Mutating a minibinder against a Lentisphaera serine phosphatase

The starting design is a 65-residue minibinder that sets a helix against loops of its target and a strand alongside one of the target's strands. That target is a Lentisphaera serine phosphatase, annotated as an indirect negative regulator of sigma B dependent gene expression. All structures and binding outcomes here are computed, not measured.

Target sequence, possibly a single domain: MNVAIKVQALLGERHCGDMGLYREFNNGSLLAILVDVTGHGDEAGRLAKKIESRLVFQEDQEVESYLDVVNEICRGEIGCAAGVVKISTDNRFTYAGVGNVLCHIYRNNESKSLVSKDGMLGVRKGSYFKQEYQLEPKNLVLMHTDGLSDFSKKELFFLEHENINSIVHRLVRDCGKMTDDMGCLGIKI

Starting binder: QELTLAEAFQQAGIPDPVIRMNGNVILFDEDDNESEATAKIVEKDGKSYLKIEQDGEIKYFLVEA

This is the structural model for those sequences.
């Protein structure tokens, strides 16, 4: 699997509140997270770095377990949204998310937008909603923060046959709002 | 507070990369041609630098004095 991450701090800020992280395990399975910390600037960047430094990826953990870890890290803090993806060696996709991190799957010239639960990790959350799908080689998974515009089907149609580095680079360049931190994480099966 | 790799690129005024792992980055030129590099943040004499290594060449950019 090929993975790419691009994050940018809001123009004029030194620190970014958006954070992406992934790990490919020895068995070939993948875990990825995208986090959108509330606000921007130094306070948001500090919490994003705290989350990144404390996350430990393990191949036997469910996507909900990582949302619980982020919730505990963020307790008493300004809060965040997050989306967590797990992809098994047989390309089974699992997703759970809280707040305004968006996740899209592109299969067979069709797109699917995943549902994240309302809430804010570290502040208030309900139960999670886990979604599972079977993916195949060359299928595309895209997570992004609300610093990017929601993608049109037309914009992704011409990109979905390109490499994941180019896809993520161009999505941030072309769909970035420039009014917030921007984050995108892409996975090509 | 310390800079991430992505923050350091932005502070150096270099077009933001796509981040892979272990300091591997993908750089894009004005025509969107990609190239591979390795990058990390290094500290010397209380200053932080973005170190980029590509094609056997090493460059340093001051990102925090």
């Amino acid at each position: 699997m090929n993975v790419a991450i691009k994050v940018q701090a809001l123009l004029g800020e030194r620190h970014c509140g958006d954070m992406g992280l992934y790990r490919e395990f020895n068995n070939g399975s993948l875990l990825a997270i995208l986090v959108d910390v509330t606000g921007h600037g130094d306070e948001a960047g500090r919490l994003a770095k705290k989350i990144e430094s404390r996350l430990v990826f393990q191949e036997d953990q469910e996507v909900e377990s990582y949302l619980d870890v982020v919730n505990e890290i963020c307790r008493g803090e300004i809060g965040c949204a997050a989306g967590v993806v797990k992809i098994s060696t047989d390309n089974r996709f699992t997703y759970a998310g809280v707040g305004n991190v968006l996740c899209h799957i592109y299969r067979n010239n069709e797109s699917k937008s995943l549902v994240s639960k309302d809430g804010m990790l570290g502040v208030r959350k309900g139960s999670y909603f886990k979604q599972e799908y079977q993916l195949e080689p060359k299928n595309l998974v895209l997570m992004h923060t609300d610093g990017l515009s929601d993608f049109s089907k037309k914009e992704l149609f011409f990109l979905e046959h390109e490499n994941i580095n180019s896809i993520v680079h161009r999505l941030v360049r072309d769909c970035g709002k420039m009014t917030d931190d921007m984050g995108c994480l892409g996975i090509k099966i | 507070q310390e800079l991430t790799l992505a923050e350091a690129f932005q502070q150096a005024g270099i077009p933001d990369p796509v981040i892979r792992m272990n300091g591997n980055v993908i750089l894009f030129d004005e025509d969107d041609n990609e190239s591979e590099a390795t990058a990390k943040i290094v500290e010397k004499d209380g200053k932080s630098y973005l170190k980029i290594e590509q094609d056997g060449e090493i460059k340093y950019f001051l990102v925090e004095a």

On the binder's helix, Glu7 hydrogen-bonds to target His15 and Cys16 and forms a salt bridge with target Lys49. Binder Ile19 pairs its backbone with that of target Ile5, while binder Val18 and Phe28 rest against a target helix bearing Asn165 and His169. Below, residues belong to the binder unless assigned to the target.

1. Problem: What does serine in place of Phe28 do? Solution: Predicted binding is much weaker. The ring, on the binder's second strand, covers target Asn165, Ser166 and His169. With serine the binder has no reliable placement, probably because so small a side chain leaves that surface bare.

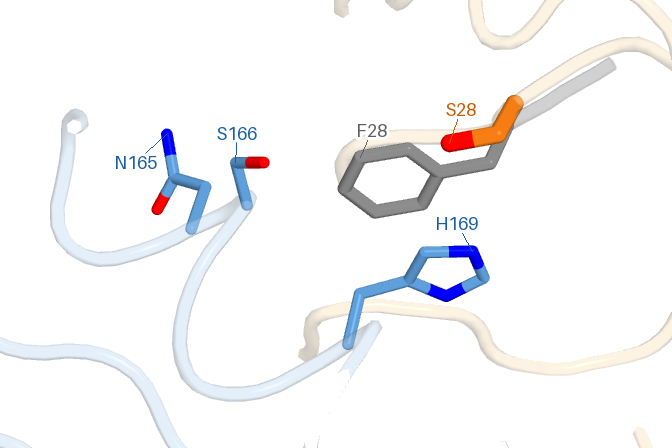
Serine in place of Phe28, overlaid on the earlier pose near target Asn165, Ser166 and His169, with the old side chain gray, the new orange and the target's residues blue. Throughout, dashed lines are the polar contacts of just the one model drawn; some don't hold up in repeat predictions, and the text doesn't count them.

2. Problem: And glutamate in place of Phe28? Solution: Again predicted binding is far weaker, and no convincing complex forms. Glutamate is longer than serine, but a flexible, charged group seems a poor substitute for a flat ring against the target helix.

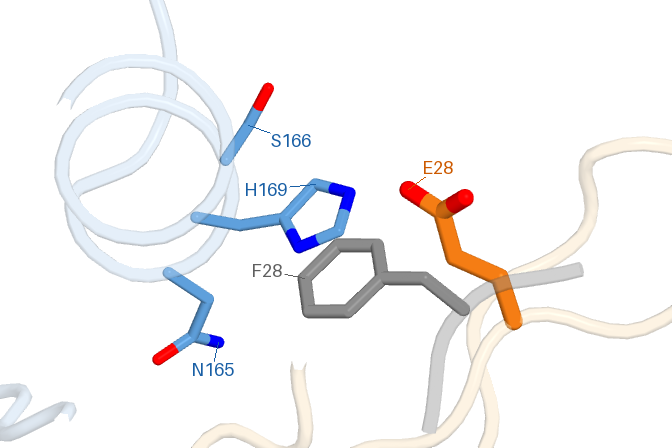
Glutamate in place of Phe28, overlaid on the earlier pose near target Asn165, Ser166 and His169.

3. Problem: How does histidine in place of Asp16, in a loop, fare? Solution: Predicted binding is stronger, making this the best design so far. Histidine keeps the backbone hydrogen bond to target Lys6 and still lies against target Gln8, though no longer hydrogen-bonded to it. Ala6 newly touches target Val7, so a small change in seating may explain the gain.

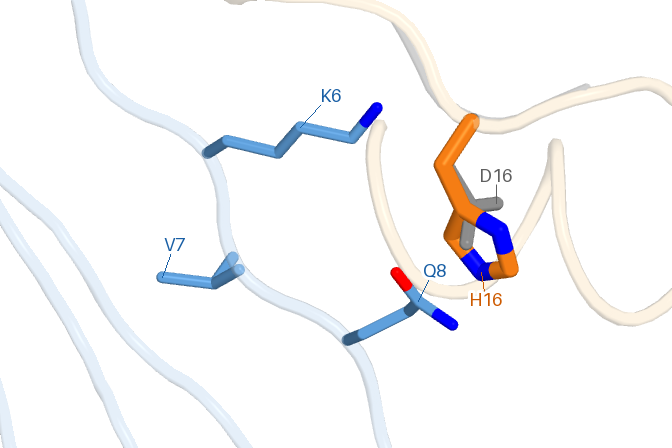
Histidine in place of Asp16, with target Lys6, Val7 and Gln8.

4. Problem: What follows from valine in place of Ala6, alanine in place of Val18 and histidine in place of Phe28? Solution: Much weaker predicted binding, with no dependable pose. Beforehand, Ala6 meets target Val7, and Val18 sits among target Ala4, Lys6, Asn165 and His169. Shrinking both Val18 and Phe28 plausibly strips packing from the target helix, though no mutation is isolated.

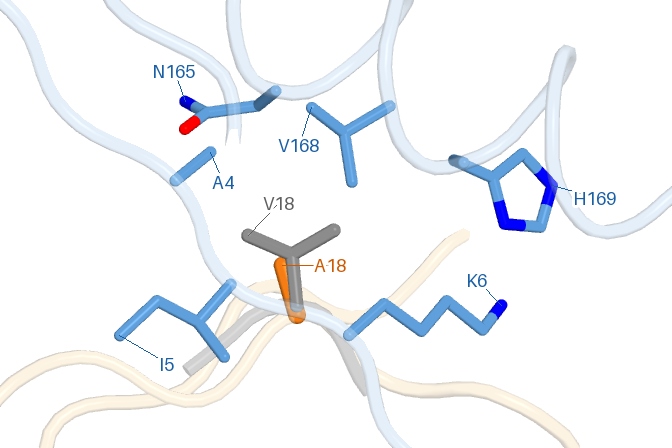
Alanine in place of Val18, overlaid on the earlier pose near target Ala4, Lys6, Asn165 and His169.

5. Problem: What about asparagine in place of Gln11 and leucine in place of Met21? Solution: Binding is predicted to be weaker. On the helix, Asn11 keeps the contact with target Arg14 and adds hydrogen bonds to it, while Leu21 still leans on target Tyr22. These contacts do not explain the loss.

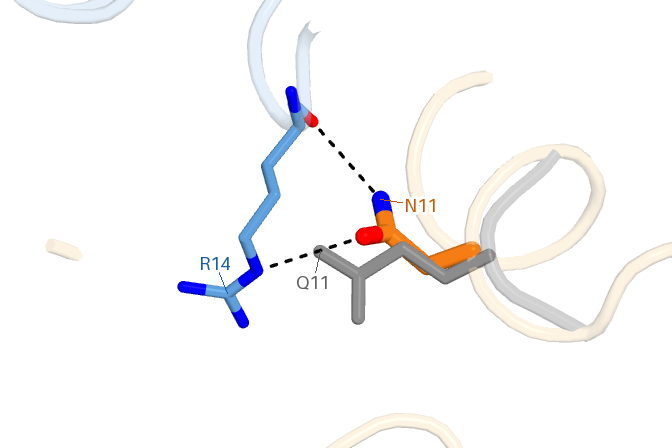
Asparagine in place of Gln11, with target Arg14.

6. Problem: How do phenylalanine in place of Val18, methionine in place of Arg20 and serine in place of Phe28 combine? Solution: Predicted binding is far weaker, and the placement becomes uncertain. Methionine cannot make arginine's side-chain hydrogen bonds to target Val3 and Asn165, and Phe18 may crowd its site. Ser28, already damaging alone, could account for the result.

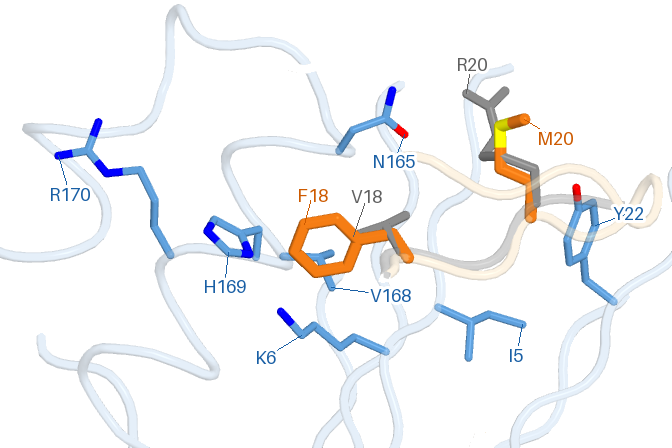
Phenylalanine in place of Val18 and methionine in place of Arg20, overlaid on the earlier pose near target Lys6, Tyr22, Asn165 and His169.

7. Problem: Does aspartate in place of Glu7 matter? Solution: Yes, predicted binding weakens. Aspartate keeps the hydrogen bonds to target His15 and the backbone of target Cys16, but loses the salt bridge to target Lys49, presumably for lack of reach. Nearby, Gln11 leaves target Arg14 and Gln10 gains a hydrogen bond to the backbone of target Glu13.

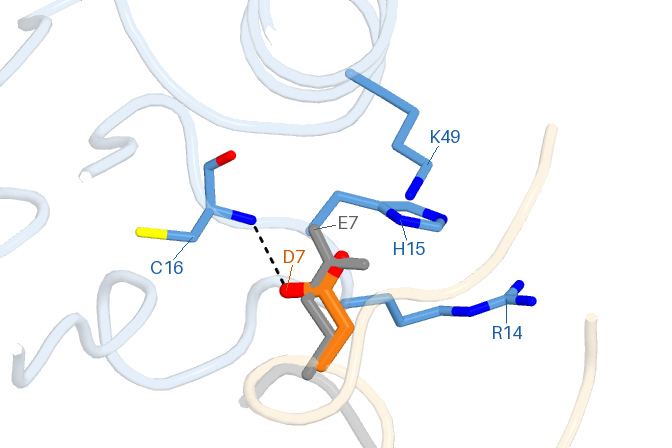
Aspartate in place of Glu7, with target Arg14, His15, Cys16 and Lys49.

8. Problem: What happens with alanine in place of Phe28 and tryptophan in place of Glu34? Solution: The candidate has much weaker predicted binding and no trustworthy pose. It gives up both the Phe28 ring and the carboxylate that hydrogen-bonds to target Asn163 and Asn165. Earlier candidates make the ring a likely cause, but tryptophan may contribute.

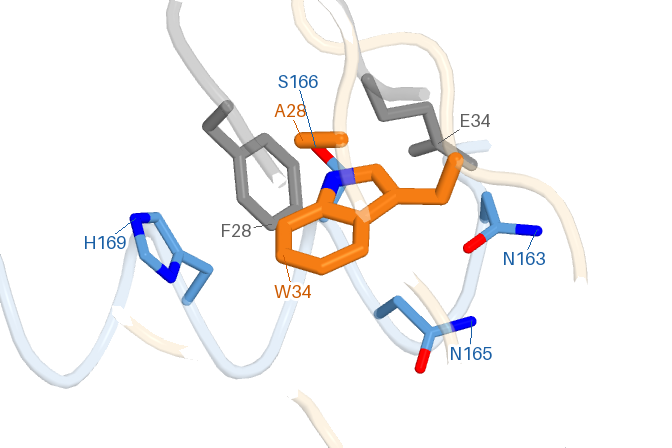
Tryptophan in place of Glu34 and alanine in place of Phe28, with target Asn163, Asn165, Ser166 and His169.

9. Problem: What of phenylalanine in place of Glu2, methionine in place of Gln11 and leucine in place of Phe28? Solution: Predicted binding is far weaker, leaving the new contacts unclear. Glu2 only grazes target His15 and Lys49, and Gln11 rests on target Arg14. If Leu28 is responsible, hydrophobicity alone does not replace the ring.

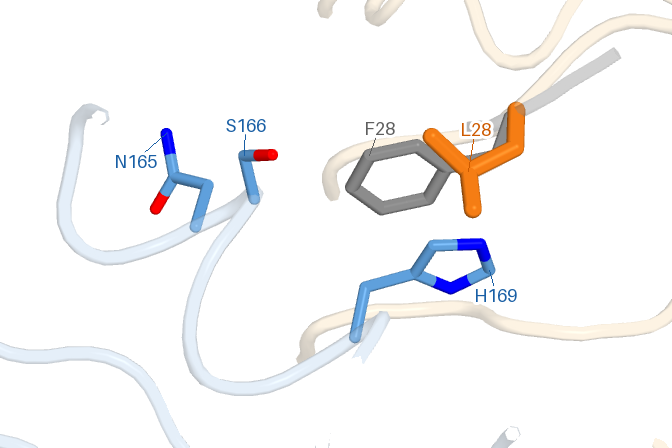
Leucine in place of Phe28, overlaid on the earlier pose near target Asn165, Ser166 and His169.

10. Problem: Where do leucine in place of Glu7 and aspartate in place of Glu34 lead? Solution: To much weaker predicted binding, without a settled complex. Leucine cannot supply glutamate's polar bonds to target His15, Cys16 and Lys49, and Asp34 may fall short of target Asn163 and Asn165. Either could matter.

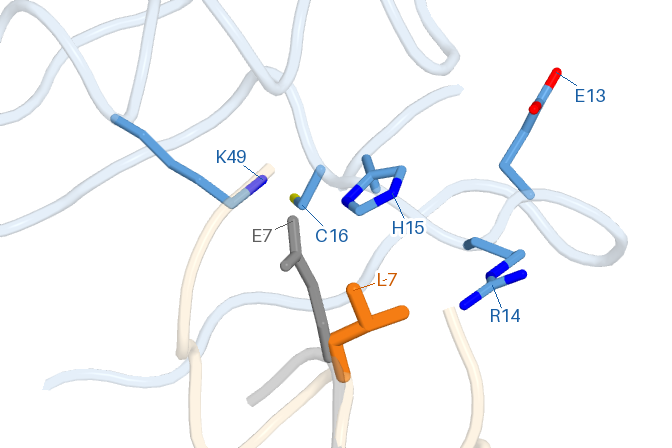
Leucine in place of Glu7, overlaid on the earlier pose near target His15, Cys16 and Lys49.

11. Problem: What is the effect of phenylalanine in place of Gln1 and leucine in place of Val18? Solution: Binding is predicted to be far weaker. Phe1 touches target Asp42, Arg46 and Lys49 without glutamine's hydrogen bonds, and Leu18 loses target Ala4 and His169. Despite new contacts elsewhere, the backbone bond between Ile19 and target Ile5 disappears, suggesting that the larger leucine may push the strands apart.

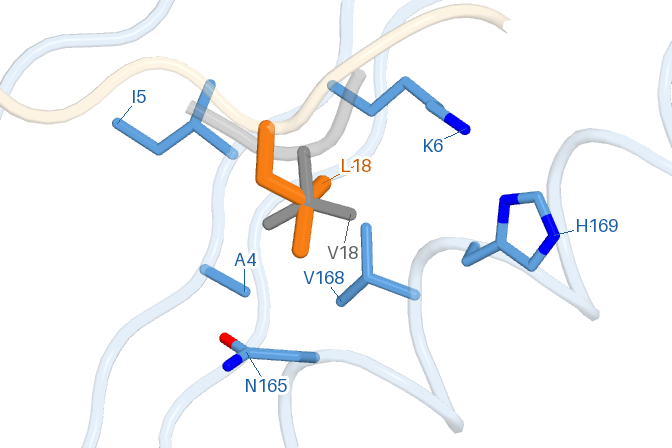
Leucine in place of Val18, with target Ala4, Ile5, Lys6, Asn165 and His169.

12. Problem: How about histidine in place of Glu7, aspartate in place of His16 and asparagine in place of Val18? Solution: Predicted binding is much weaker, and no clear pose emerges. The candidate removes the acid paired with target Lys49, reverses an earlier gain and puts a polar amide where valine packs. Their shares cannot be separated.

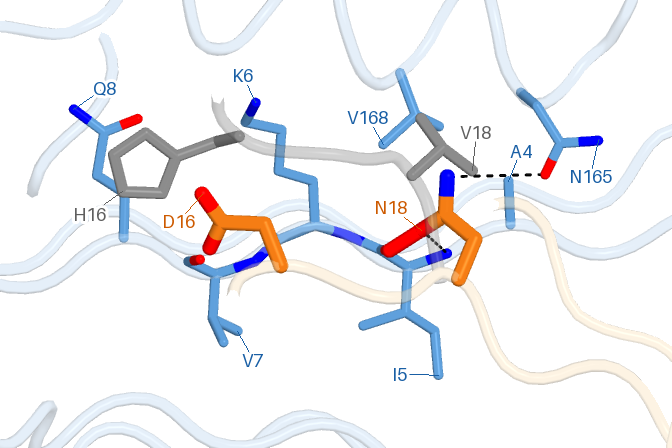
Asparagine in place of Val18 and aspartate in place of His16, with target Ala4, Lys6, Gln8 and Asn165.

13. Problem: What comes of asparagine in place of Gln1, tryptophan in place of Leu3 and histidine in place of Glu34? Solution: Weaker predicted binding. Trp3 lies against target Arg14 and His15, which leucine only brushes. However, Asn1 holds no lasting contact, and His34 loses the hydrogen bonds to target Asn163 and Asn165. The polar losses seem to outweigh the added packing.

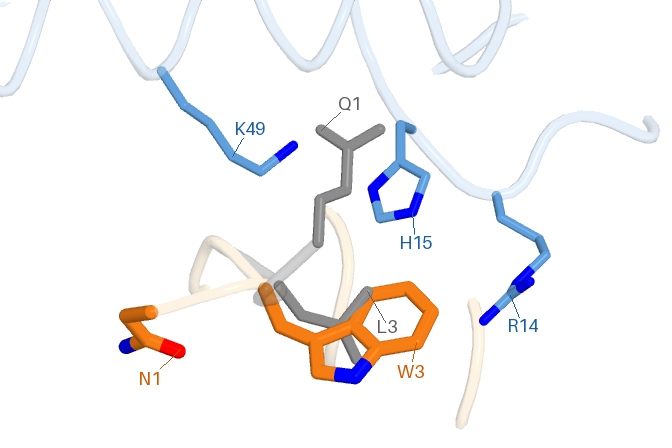
Asparagine in place of Gln1 and tryptophan in place of Leu3, with the old binder overlaid on the new pose near target Arg14, His15 and Lys49.

14. Problem: What do lysine in place of Ile26 and tryptophan in place of Phe28 bring? Solution: Predicted binding becomes far weaker, and the binder cannot be placed with confidence. Both original side chains press on target Asn165. A charge or a larger ring may fit poorly there, but neither is tested alone.

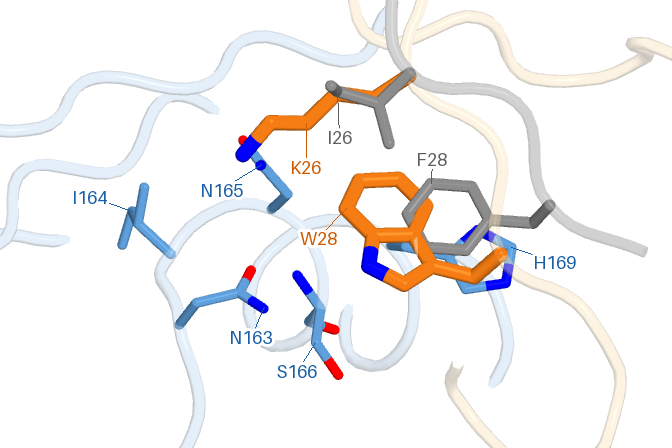
Tryptophan in place of Phe28 and lysine in place of Ile26, overlaid on the earlier pose near target Asn163, Asn165 and His169.

15. Problem: What about tyrosine in place of Pro17 and serine in place of Met21, both on the first strand? Solution: Predicted binding is stronger, and this becomes the best design so far. Proline scarcely meets target Lys6, whereas Tyr17 packs against it and makes a backbone hydrogen bond, perhaps because tyrosine has the backbone NH that proline lacks. Ser21 largely withdraws from target Tyr22. Pro15 now bonds to target Lys6, Val18 reaches target Val168, Ala6 leaves target Val7, and His16 trades target Lys6 and Gln8 for target His169. Better strand pairing is plausible, though the credit belongs to the pair.

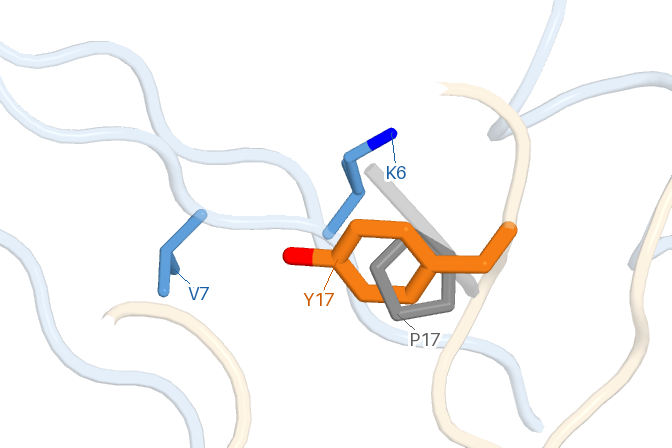
Tyrosine in place of Pro17, with target Lys6 and Val7.

16. Problem: How do asparagine in place of Thr4, methionine in place of Phe28 and tryptophan in place of Glu64 fare? Solution: They give much weaker predicted binding. Asn4 still touches target Lys49, but Met28 loses target Ser166, and Trp64 exchanges a salt bridge with target Arg14 for packing. His16 gains a hydrogen bond to target His169, while Asp32 loses its salt bridge to target Arg173. The missing ring and charge pairs may all contribute.

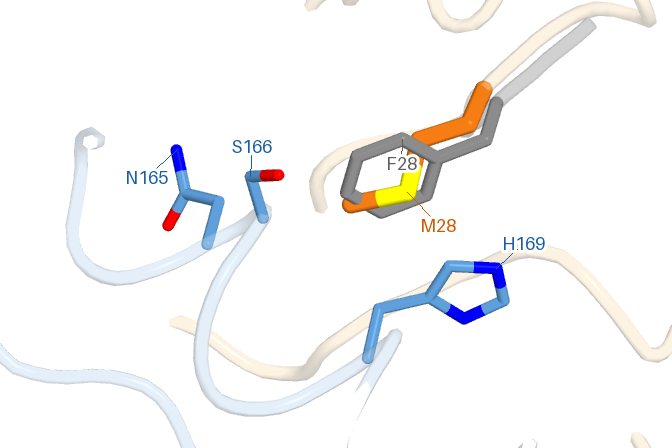
Methionine in place of Phe28, with target Asn165, Ser166 and His169.

17. Problem: What follows from leucine in place of Gln11, aspartate in place of His16 and isoleucine in place of Arg20? Solution: Binding is predicted to be stronger, so all three enter the best design so far. Leu11 and Asp16 keep their predecessors' contacts with target Arg14 and His169, respectively. Ile20 retains a backbone bond to target Tyr22 but loses hydrogen bonds to target Asn2, Val3 and Asn165. The contacts do not explain the gain. Position 16 now has a different partner, so histidine's earlier advantage may no longer apply.

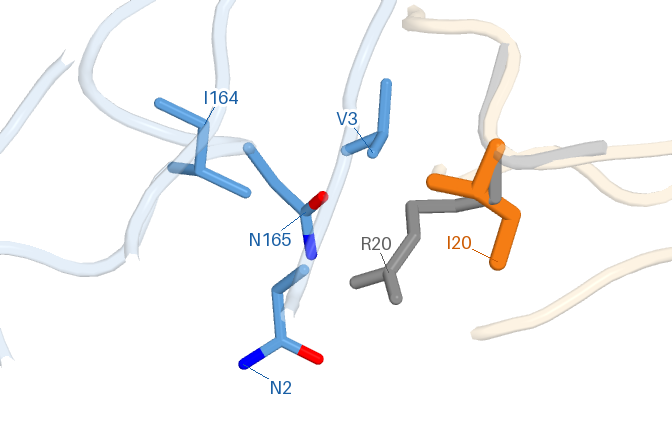
Isoleucine in place of Arg20, with target Asn2, Val3, Ile164 and Asn165.

18. Problem: What does histidine in place of Glu7 do alone? Solution: Predicted binding is far weaker, with no reliable docking. Glutamate ties together target Arg14, His15, Cys16 and Lys49, and a largely neutral ring probably cannot match it in this basic patch.

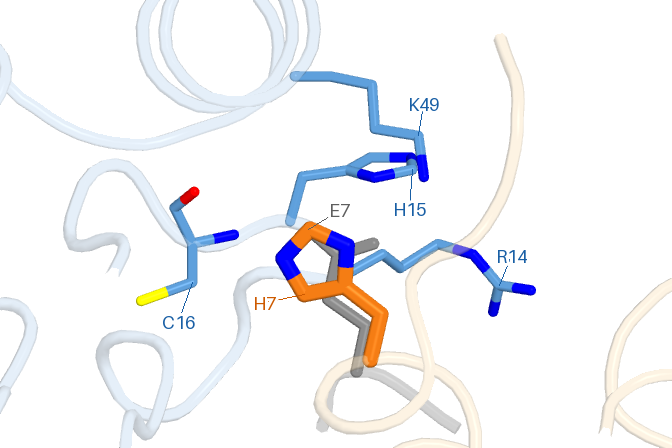
Histidine in place of Glu7, with target Arg14, His15, Cys16 and Lys49.

The best design overall is candidate 17, with a confidently modelled interface and much stronger predicted binding than the start. It carries Leu11, Tyr17, Ile20 and Ser21, with position 16 back at aspartate.

Final binder: QELTLAEAFQLAGIPDYVIISNGNVILFDEDDNESEATAKIVEKDGKSYLKIEQDGEIKYFLVEA

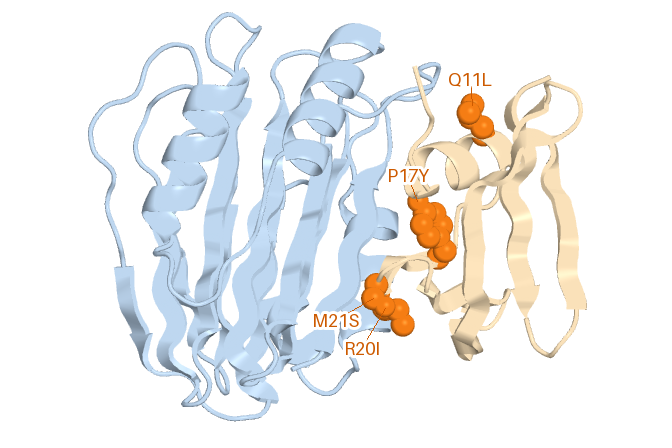
The final complex, with the target pale blue, the binder pale orange and side chains that differ from the start as orange spheres.

What does this target want from a binder? The predictions most clearly favor glutamate at position 7, long enough to reach target Lys49 while bonding to target His15 and Cys16, and phenylalanine at 28, against target Asn165, Ser166 and His169. Every candidate that replaces either has weaker predicted binding.

On the less direct evidence of combined mutations, they favor a compact valine at 18 and a strand whose backbone bonds to target Ile5 and Lys6. Tyr17 with Ser21 is favored as a pair, and hydrophobic Leu11 and Ile20 with Asp16 as a group. They also favor keeping the hydrogen bonds of Gln1 and Glu34, and acids at 32 and 64 facing target Arg173 and Arg14. They argue against shortening or neutralizing Glu7, resizing Val18, replacing Phe28, and trading the outer polar contacts for aromatic bulk.